# Mutations in a minibinder against a YdhG-like domain-containing protein

The target was a YdhG-like domain-containing protein from the Patescibacteria group.

Target sequence: MKTYKDINEYIKAIPKEFSPKVKEMREISKKLVPRGVESIKYGMPTIELNGKNFIHFASMKGHLGFYPAPSGIKAVEEELKKKGISFSKGCIRFPYDKPLPVPLITKVIKFRLKEEKSK

Starting binder sequence: QEELIQQIKDIISQIKLAIQIFIDMIENGDEFDAEIFKEFMEELKKLIKKLKKKVKKLKKKKKKQ

Predicted structure:
Amino acid sequence: MKTYKDINEYIKAIPKEFSPKVKEMREISKKLVPRGVESIKYGMPTIELNGKNFIHFASMKGHLGFYPAPSGIKAVEEELKKKGISFSKGCIRFPYDKPLPVPLITKVIKFRLKEEKSK
Amino acid sequence: QEELIQQIKDIISQIKLAIQIFIDMIENGDEFDAEIFKEFMEELKKLIKKLKKKVKKLKKKKKKQ
Repeated sequence: MKTYKDINEYIKAIPKEFSPKVKEMREISKKLVPRGVESIKYGMPTIELNGKNFIHFASMKGHLGFYPAPSGIKAVEEELKKKGISFSKGCIRFPYDKPLPVPLITKVIKFRLKEEKSK
Repeated sequence: QEELIQQIKDIISQIKLAIQIFIDMIENGDEFDAEIFKEFMEELKKLIKKLKKKVKKLKKKKKKQ
């Protein structure tokens, strides 16, 4: 298993069929979290905010994994169930063969941003 | 005192987040190697050290009250 210097190196190393969704998630994150700092943690593209890990995302074998923290997932849990989007307590699993649900991702990230602001 | 309590809560939240990511990776059947596991354990050790330091400061302030 590999570690990477940065997200650019990560994207170059993954299979090309998976890179478009990682790039898309990265662009969504940059737009919504302009003060976020990019890094690699646990082998995954990571956005840090206020010196803390804020969100992670990574190409997995069967899906794009999105790790927005359990509170972010709980905030949209009913919509995930209604749309049949697979998730666990800390991970939302986006299939490669479907478009990313940008409005849902936006809701999750905005919820997490609001949590950080109230600290 | 309230700022210190909030700092303690933030550290606990970071610890919970790290542990949950690891649980989710296992549940997803995602591969990870000894190097990633070592990075995870080092992150936890750093957070636990921070937490111990903050709790010690809180105990000192409570004794002065």

All structures and binding effects described here were computed predictions, not laboratory measurements.

## I21H and F32I

The first mutant, carrying I21H and F32I, was a far poorer predicted binder than the starting design, which remained the template. Ile21 in binder helix 1 had rested against target Tyr42 and His56, whereas Phe32 in the binder's loop had no consistent partner. The mutant could not be placed reliably on the target. A polar imidazole may have suited this aromatic surface less well than isoleucine, but neither mutation was tested alone.

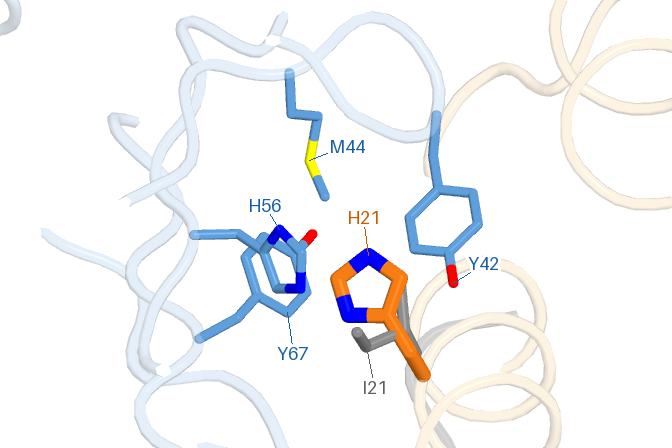
I21H with target Tyr42, Met44, His56 and Tyr67; close-ups show the old side chain in gray, the new one in orange and target residues in blue. Dashes in these pictures mark polar contacts in a single prediction; some don't hold up in repeat predictions, and the text doesn't count them.

## D10E and E39R

D10E with E39R left predicted affinity essentially unchanged, and neither was kept. Binder Asp10 had only grazed target Lys52 and Lys119, while the longer Glu10 formed a salt bridge with Lys52. In binder helix 2, Arg39 touched target Thr3 and Tyr42 but lacked the hydrogen bond that Glu39 had made to the Tyr42 backbone. Gain and loss may have cancelled.

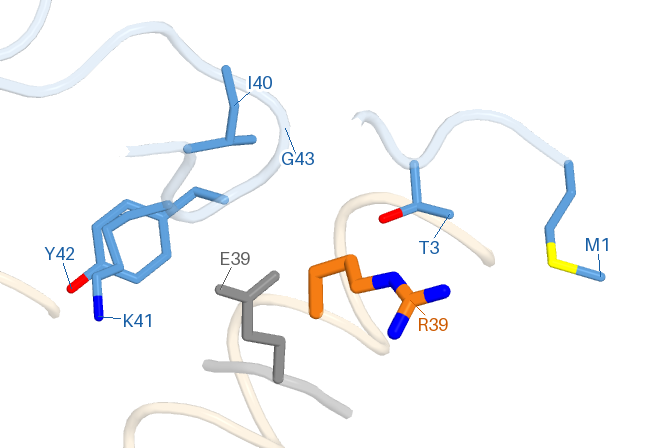
E39R with target Thr3, Lys41, Tyr42 and Gly43.

## D24S and D30Q

Together, D24S and D30Q were expected to enhance affinity greatly, and this mutant became the template. Binder Asp24 had hydrogen-bonded to target Ser88 and the Gly90 backbone; the smaller Ser24 bonded to target Tyr67 instead. In the binder's loop, Gln30 stayed against target Met60 but gave up Asp30's bond to Tyr67. Elsewhere, binder Leu17 gained contact with target Asn53, His56 and Tyr67, while binder Asn28 lost its bond to target Arg93. Helix 1 may have seated better, although the gain could not be assigned to either mutation.

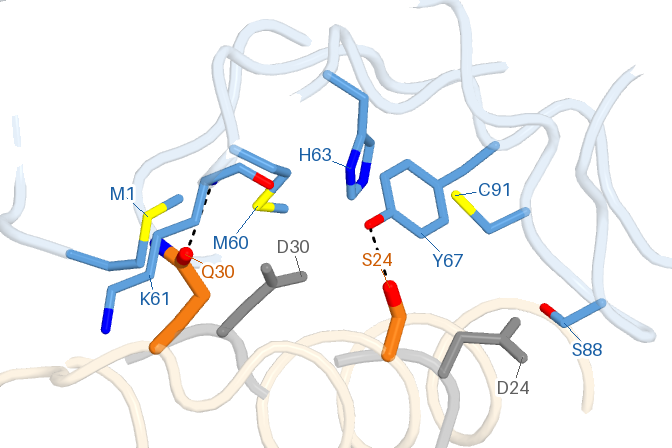
D24S and D30Q with target Met60, Lys61, Tyr67 and Ser88.

## Q14Y

The Q14Y mutant was predicted to bind far worse and was discarded. Gln14 in binder helix 1 had lain against target Lys52, and with tyrosine there no dependable complex emerged. A bulky, rigid ring may not have fitted where the flexible amide did, though no modelled contact could confirm this.

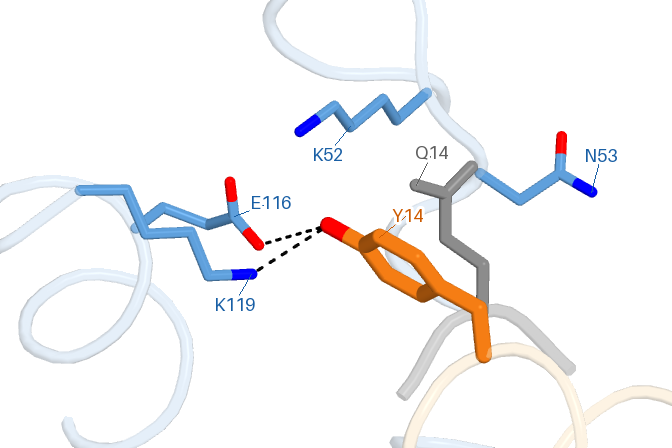
Q14Y with target Lys52, Asn53, Glu116 and Lys119.

## S24D and E43D

Predicted affinity was higher with S24D and E43D, and both entered the template. The restored binder Asp24 kept serine's hydrogen bond to target Tyr67, touched target Cys91 and formed a salt bridge with target Arg93, which a neutral serine could not do. In binder helix 2, the shorter Asp43 added a hydrogen bond to target Tyr42, a residue Glu43 had merely leaned on. Either gain, or both, may have outweighed a lost bond between binder Gln20 and the target Gly90 backbone.

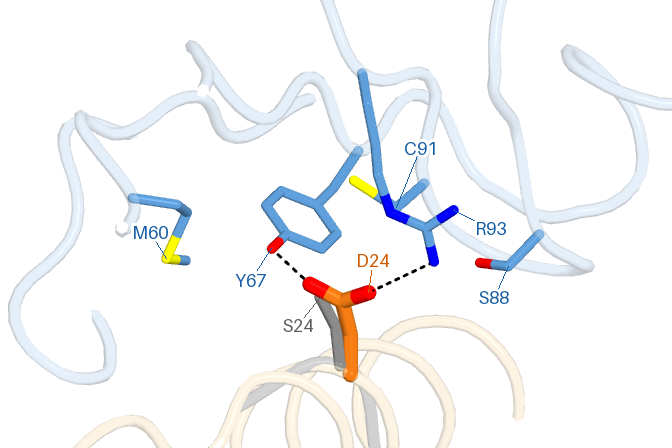
S24D with target Tyr67, Ser88, Cys91 and Arg93.

## L17F

L17F alone produced a better predicted binder, which became the template. Leu17 in binder helix 1 had contacted target Asn53, His56, Tyr67 and Ala69. Phe17 retained these partners and reached target Phe54, Pro68 and Pro70 as well, suggesting that the larger, flat ring filled this aromatic and proline-lined site more completely. Among the accompanying shifts, binder Asp24 regained its hydrogen bond to target Ser88, and binder Met25 met target Met60.

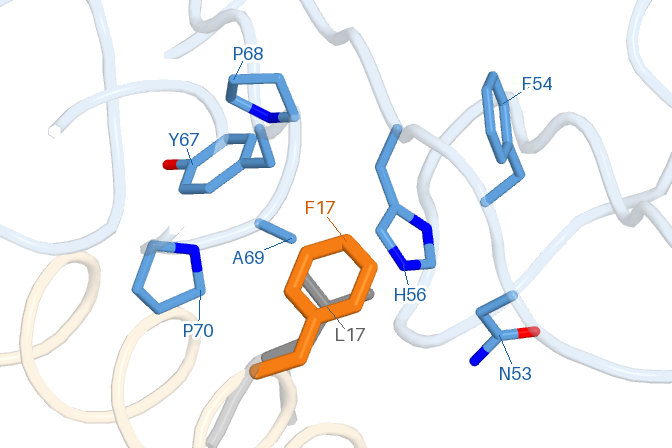
L17F with target Asn53, Phe54, His56, Tyr67, Pro68, Ala69 and Pro70.

## Q20F and M41I

The calculation neither favored nor disfavored Q20F with M41I, so the template stood. Binder Phe20 lay against target Pro70 and Lys89 just as Gln20 had, and the ring found no new partner. Position 41 in binder helix 2 made no lasting target contact as either methionine or isoleucine.

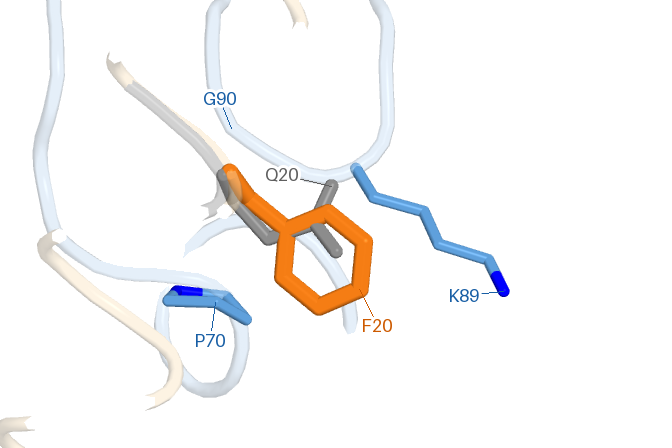
Q20F with target Pro70, Lys89 and Gly90.

## F17R and I21E

F17R with I21E was strongly disfavored by the calculation and was dropped. Binder Phe17 and Ile21, a helical turn apart, had both covered target His56 and Tyr67, with Ile21 also reaching target Tyr42 and Met44. No trustworthy bound arrangement was found for the mutant. Burying charged groups against this largely nonpolar surface probably cost too much hydration, but the share of each mutation was unknown.

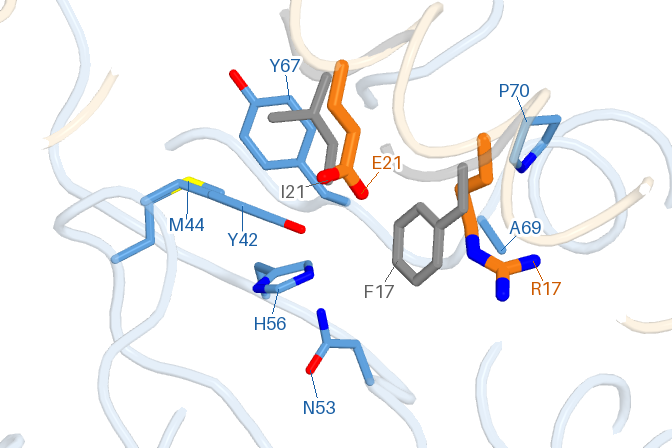
F17R and I21E, overlaid on the template's pose, with target Tyr42, Met44, His56, Tyr67 and Pro70.

## E35Y

E35Y was expected to reduce affinity and was not retained. Glu35 in binder helix 2 had only brushed target Thr3, and Tyr35 settled against it more fully. However, binder Ile21 parted from target Met44, binder Met25 left target Met60, and binder Asn28 lost its hydrogen bond to the target Lys61 backbone. Accommodating the ring apparently disturbed more useful contacts elsewhere.

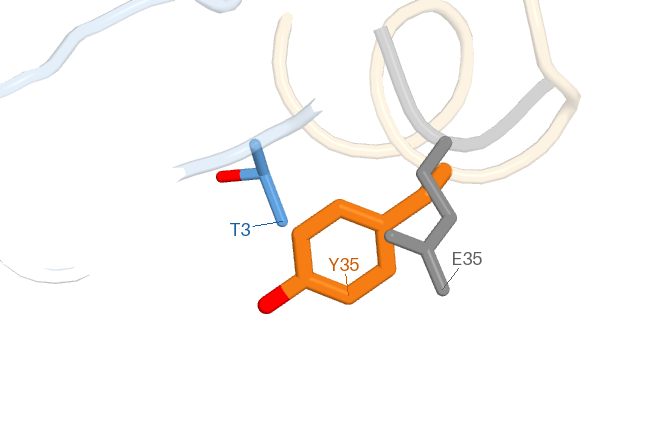
E35Y with target Thr3.

## G29K

The G29K mutant was predicted to bind about as well as the template and did not replace it. This position in the binder's loop made only glancing contact with target Lys61 as either glycine or lysine, so the added charge presumably stayed in solvent.

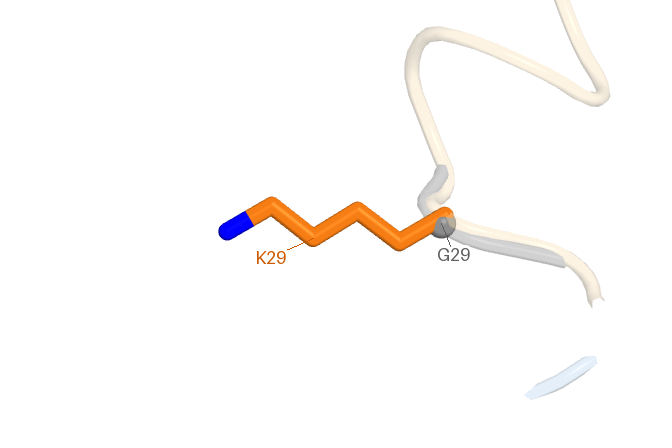
G29K, with no target residue near enough to be drawn.

## I21Y and N28M

Predicted affinity was much lower with I21Y and N28M, and both were rejected. Binder Tyr21 hydrogen-bonded to the target Tyr42 backbone but lost isoleucine's contact with target His56. Binder Met28 touched target Met60 but, lacking a side-chain amide, gave up the bond to the target Lys61 backbone. Binder Asp24 also shifted from target Tyr67 toward the backbone of target Gly90 and Cys91. Excess bulk at position 21, the missing amide, or both may have unseated helix 1.

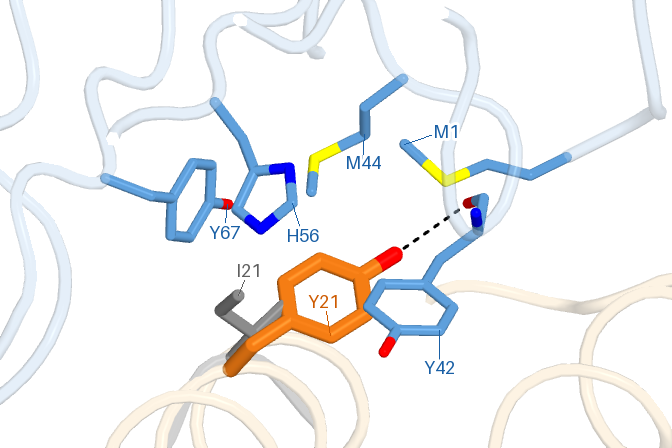
I21Y with target Tyr42, Met44, His56 and Tyr67.

## Q20D

Q20D had no appreciable effect on predicted affinity and was not adopted. Binder Asp20 lay against target Pro70 and Lys89, as glutamine and phenylalanine had, and formed no salt bridge with the lysine. The position seemed tolerant of quite different side chains.

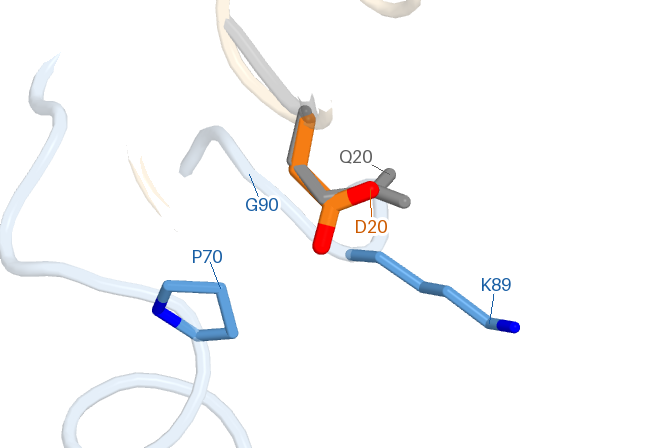
Q20D with target Pro70, Lys89 and Gly90.

## D10N and E39F

Combining D10N and E39F gave a much poorer predicted binder, which was set aside. In the current template, binder Asp10 formed salt bridges with target Lys52 and Lys119; neutral Asn10 kept only a contact with Lys119. Binder Phe39 touched target Thr3, abandoning Glu39's contacts with target Lys41 and Tyr42, including the backbone hydrogen bond. Binder Ile21 and Asp24 also separated from target Met44 and Tyr67, respectively. Removing either carboxylate could have contributed.

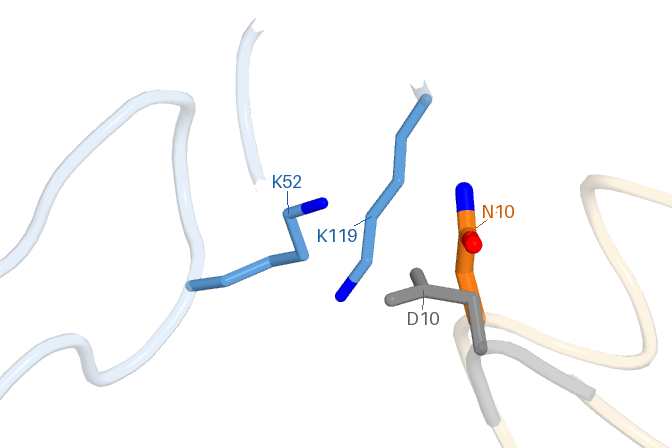
D10N with target Lys52 and Lys119.

## E31Q

With E31Q, predicted affinity stayed about level, and the template was kept. Residue 31 in the binder's loop bonded to target Met1 backbone to backbone both before and after, an interaction that apparently did not need the side-chain charge.

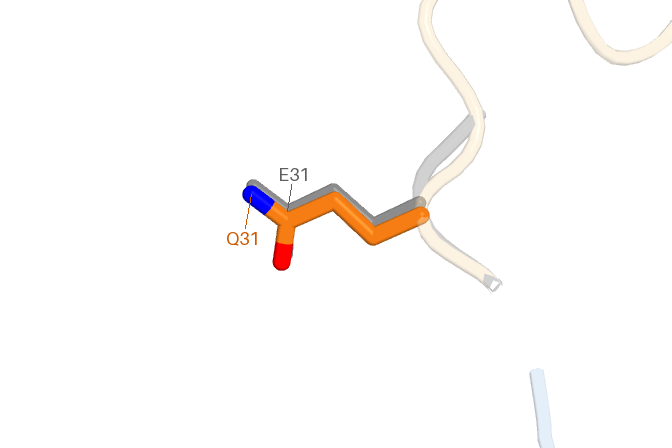
E31Q, with no target residue within drawing range.

## D33E and I36V

D33E with I36V was expected neither to enhance nor to reduce affinity, and was not carried forward. Binder Glu33 preserved aspartate's main-chain hydrogen bond with target Met1 and its contact with target Lys2. The smaller binder Val36 still met target Lys2 and Tyr42, exchanging Thr3 for Met1. These conservative mutations left the local chemistry much as it was.

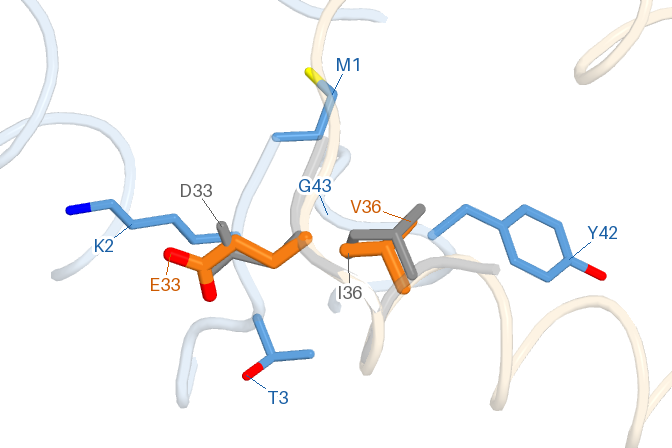
I36V and D33E with target Met1, Lys2, Thr3 and Tyr42.

## D24Y and E35Q

The calculation disfavored D24Y with E35Q, leaving the template in place. Binder Tyr24 hydrogen-bonded to target His63 and Arg93, but forfeited aspartate's salt bridge with Arg93 and its bonds to target Tyr67 and Ser88. Binder Gln35 moved against target Thr3. Meanwhile, binder Met25 left target Met60, and binder Asn28 and Gln30 released the target Lys61 backbone. Similar losses had followed E35Y, so position 24 could not be held solely responsible.

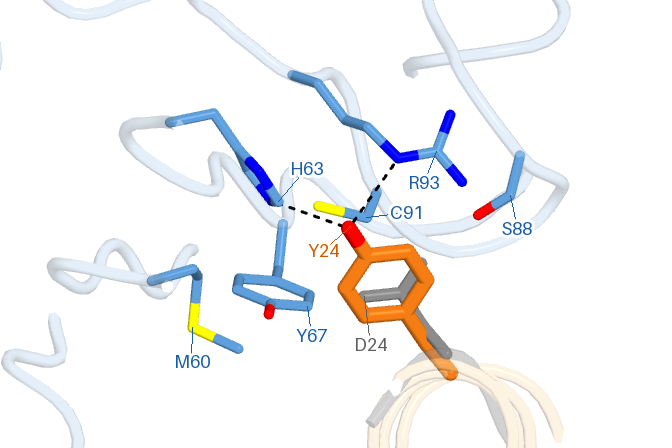
D24Y with target His63, Tyr67, Ser88, Cys91 and Arg93.

## Q14E and F40V

The mutant bearing Q14E and F40V was predicted to bind worse and was not kept. Binder Glu14 still touched target Lys52, and binder Val40 still touched target Tyr42. Binder Asp10, however, lost its salt bridges with target Lys52 and Lys119, while also escaping the like charge of target Glu116. A new acid nearby may have disturbed that pairing, or valine may have covered Tyr42 less well than phenylalanine.

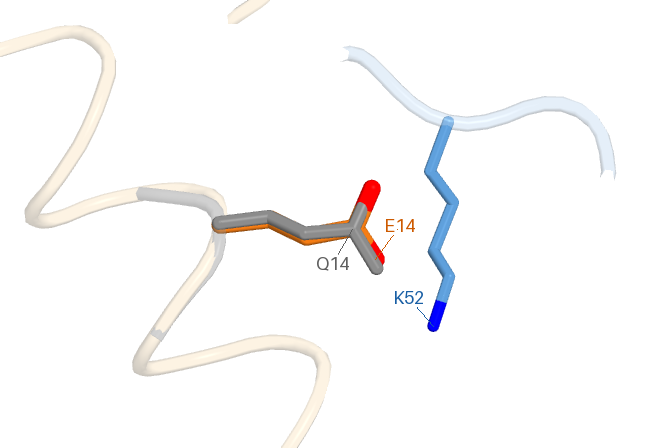
Q14E with target Lys52.

## Final design: L17F, D30Q and E43D

The best design was the template established by L17F, a far better predicted binder than the starting design, with a confidently modelled interface. It carried L17F, D30Q and E43D, position 24 having returned to aspartate.

Final binder sequence: QEELIQQIKDIISQIKFAIQIFIDMIENGQEFDAEIFKEFMEDLKKLIKKLKKKVKKLKKKKKKQ

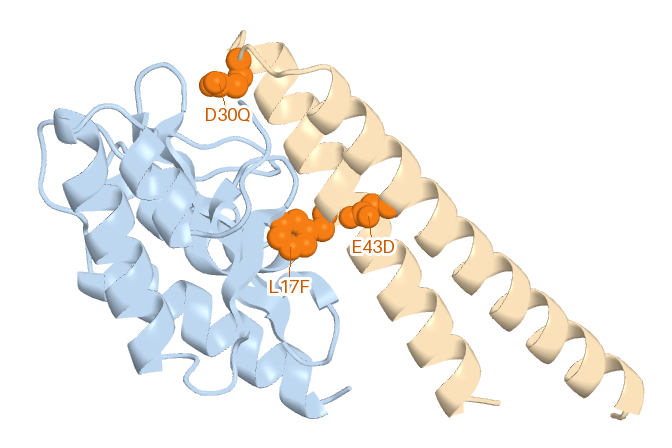
The final complex, with the target in pale blue, the binder in pale orange and side chains that differ from the start as orange spheres.

The predictions favored a hydrophobic center on binder helix 1: an aromatic Phe17 against target Phe54, His56 and Tyr67 through Pro70, beside an aliphatic Ile21 against target Tyr42, Met44, His56 and Tyr67. Around it they favored acids with defined partners, namely binder Asp10 with target Lys52 and Lys119, and binder Asp24 with target Tyr67, Ser88 and Arg93. Binder Asn28 and Gln30, both neutral amides, bonded to the target Lys61 backbone. Binder helix 2 surrounded target Tyr42 with nonpolar residues at 36 and 40 and hydrogen-bonding acids at 39 and 43. Binder positions 20, 29, 31, 33, 36 and 41 tolerated the replacements tried, without predicted gain.

The calculation disfavored tyrosine at binder positions 14 and 35. On the less direct evidence of paired mutations, it also argued against charge at 17, polar or bulky residues at 21, removal of the acids at 10, 24 and 39 or the amide at 28, and an acid at 14 combined with a smaller residue at 40. Overall, the predictions favored added bulk only where it extended the hydrophobic center and left the surrounding polar bonds intact.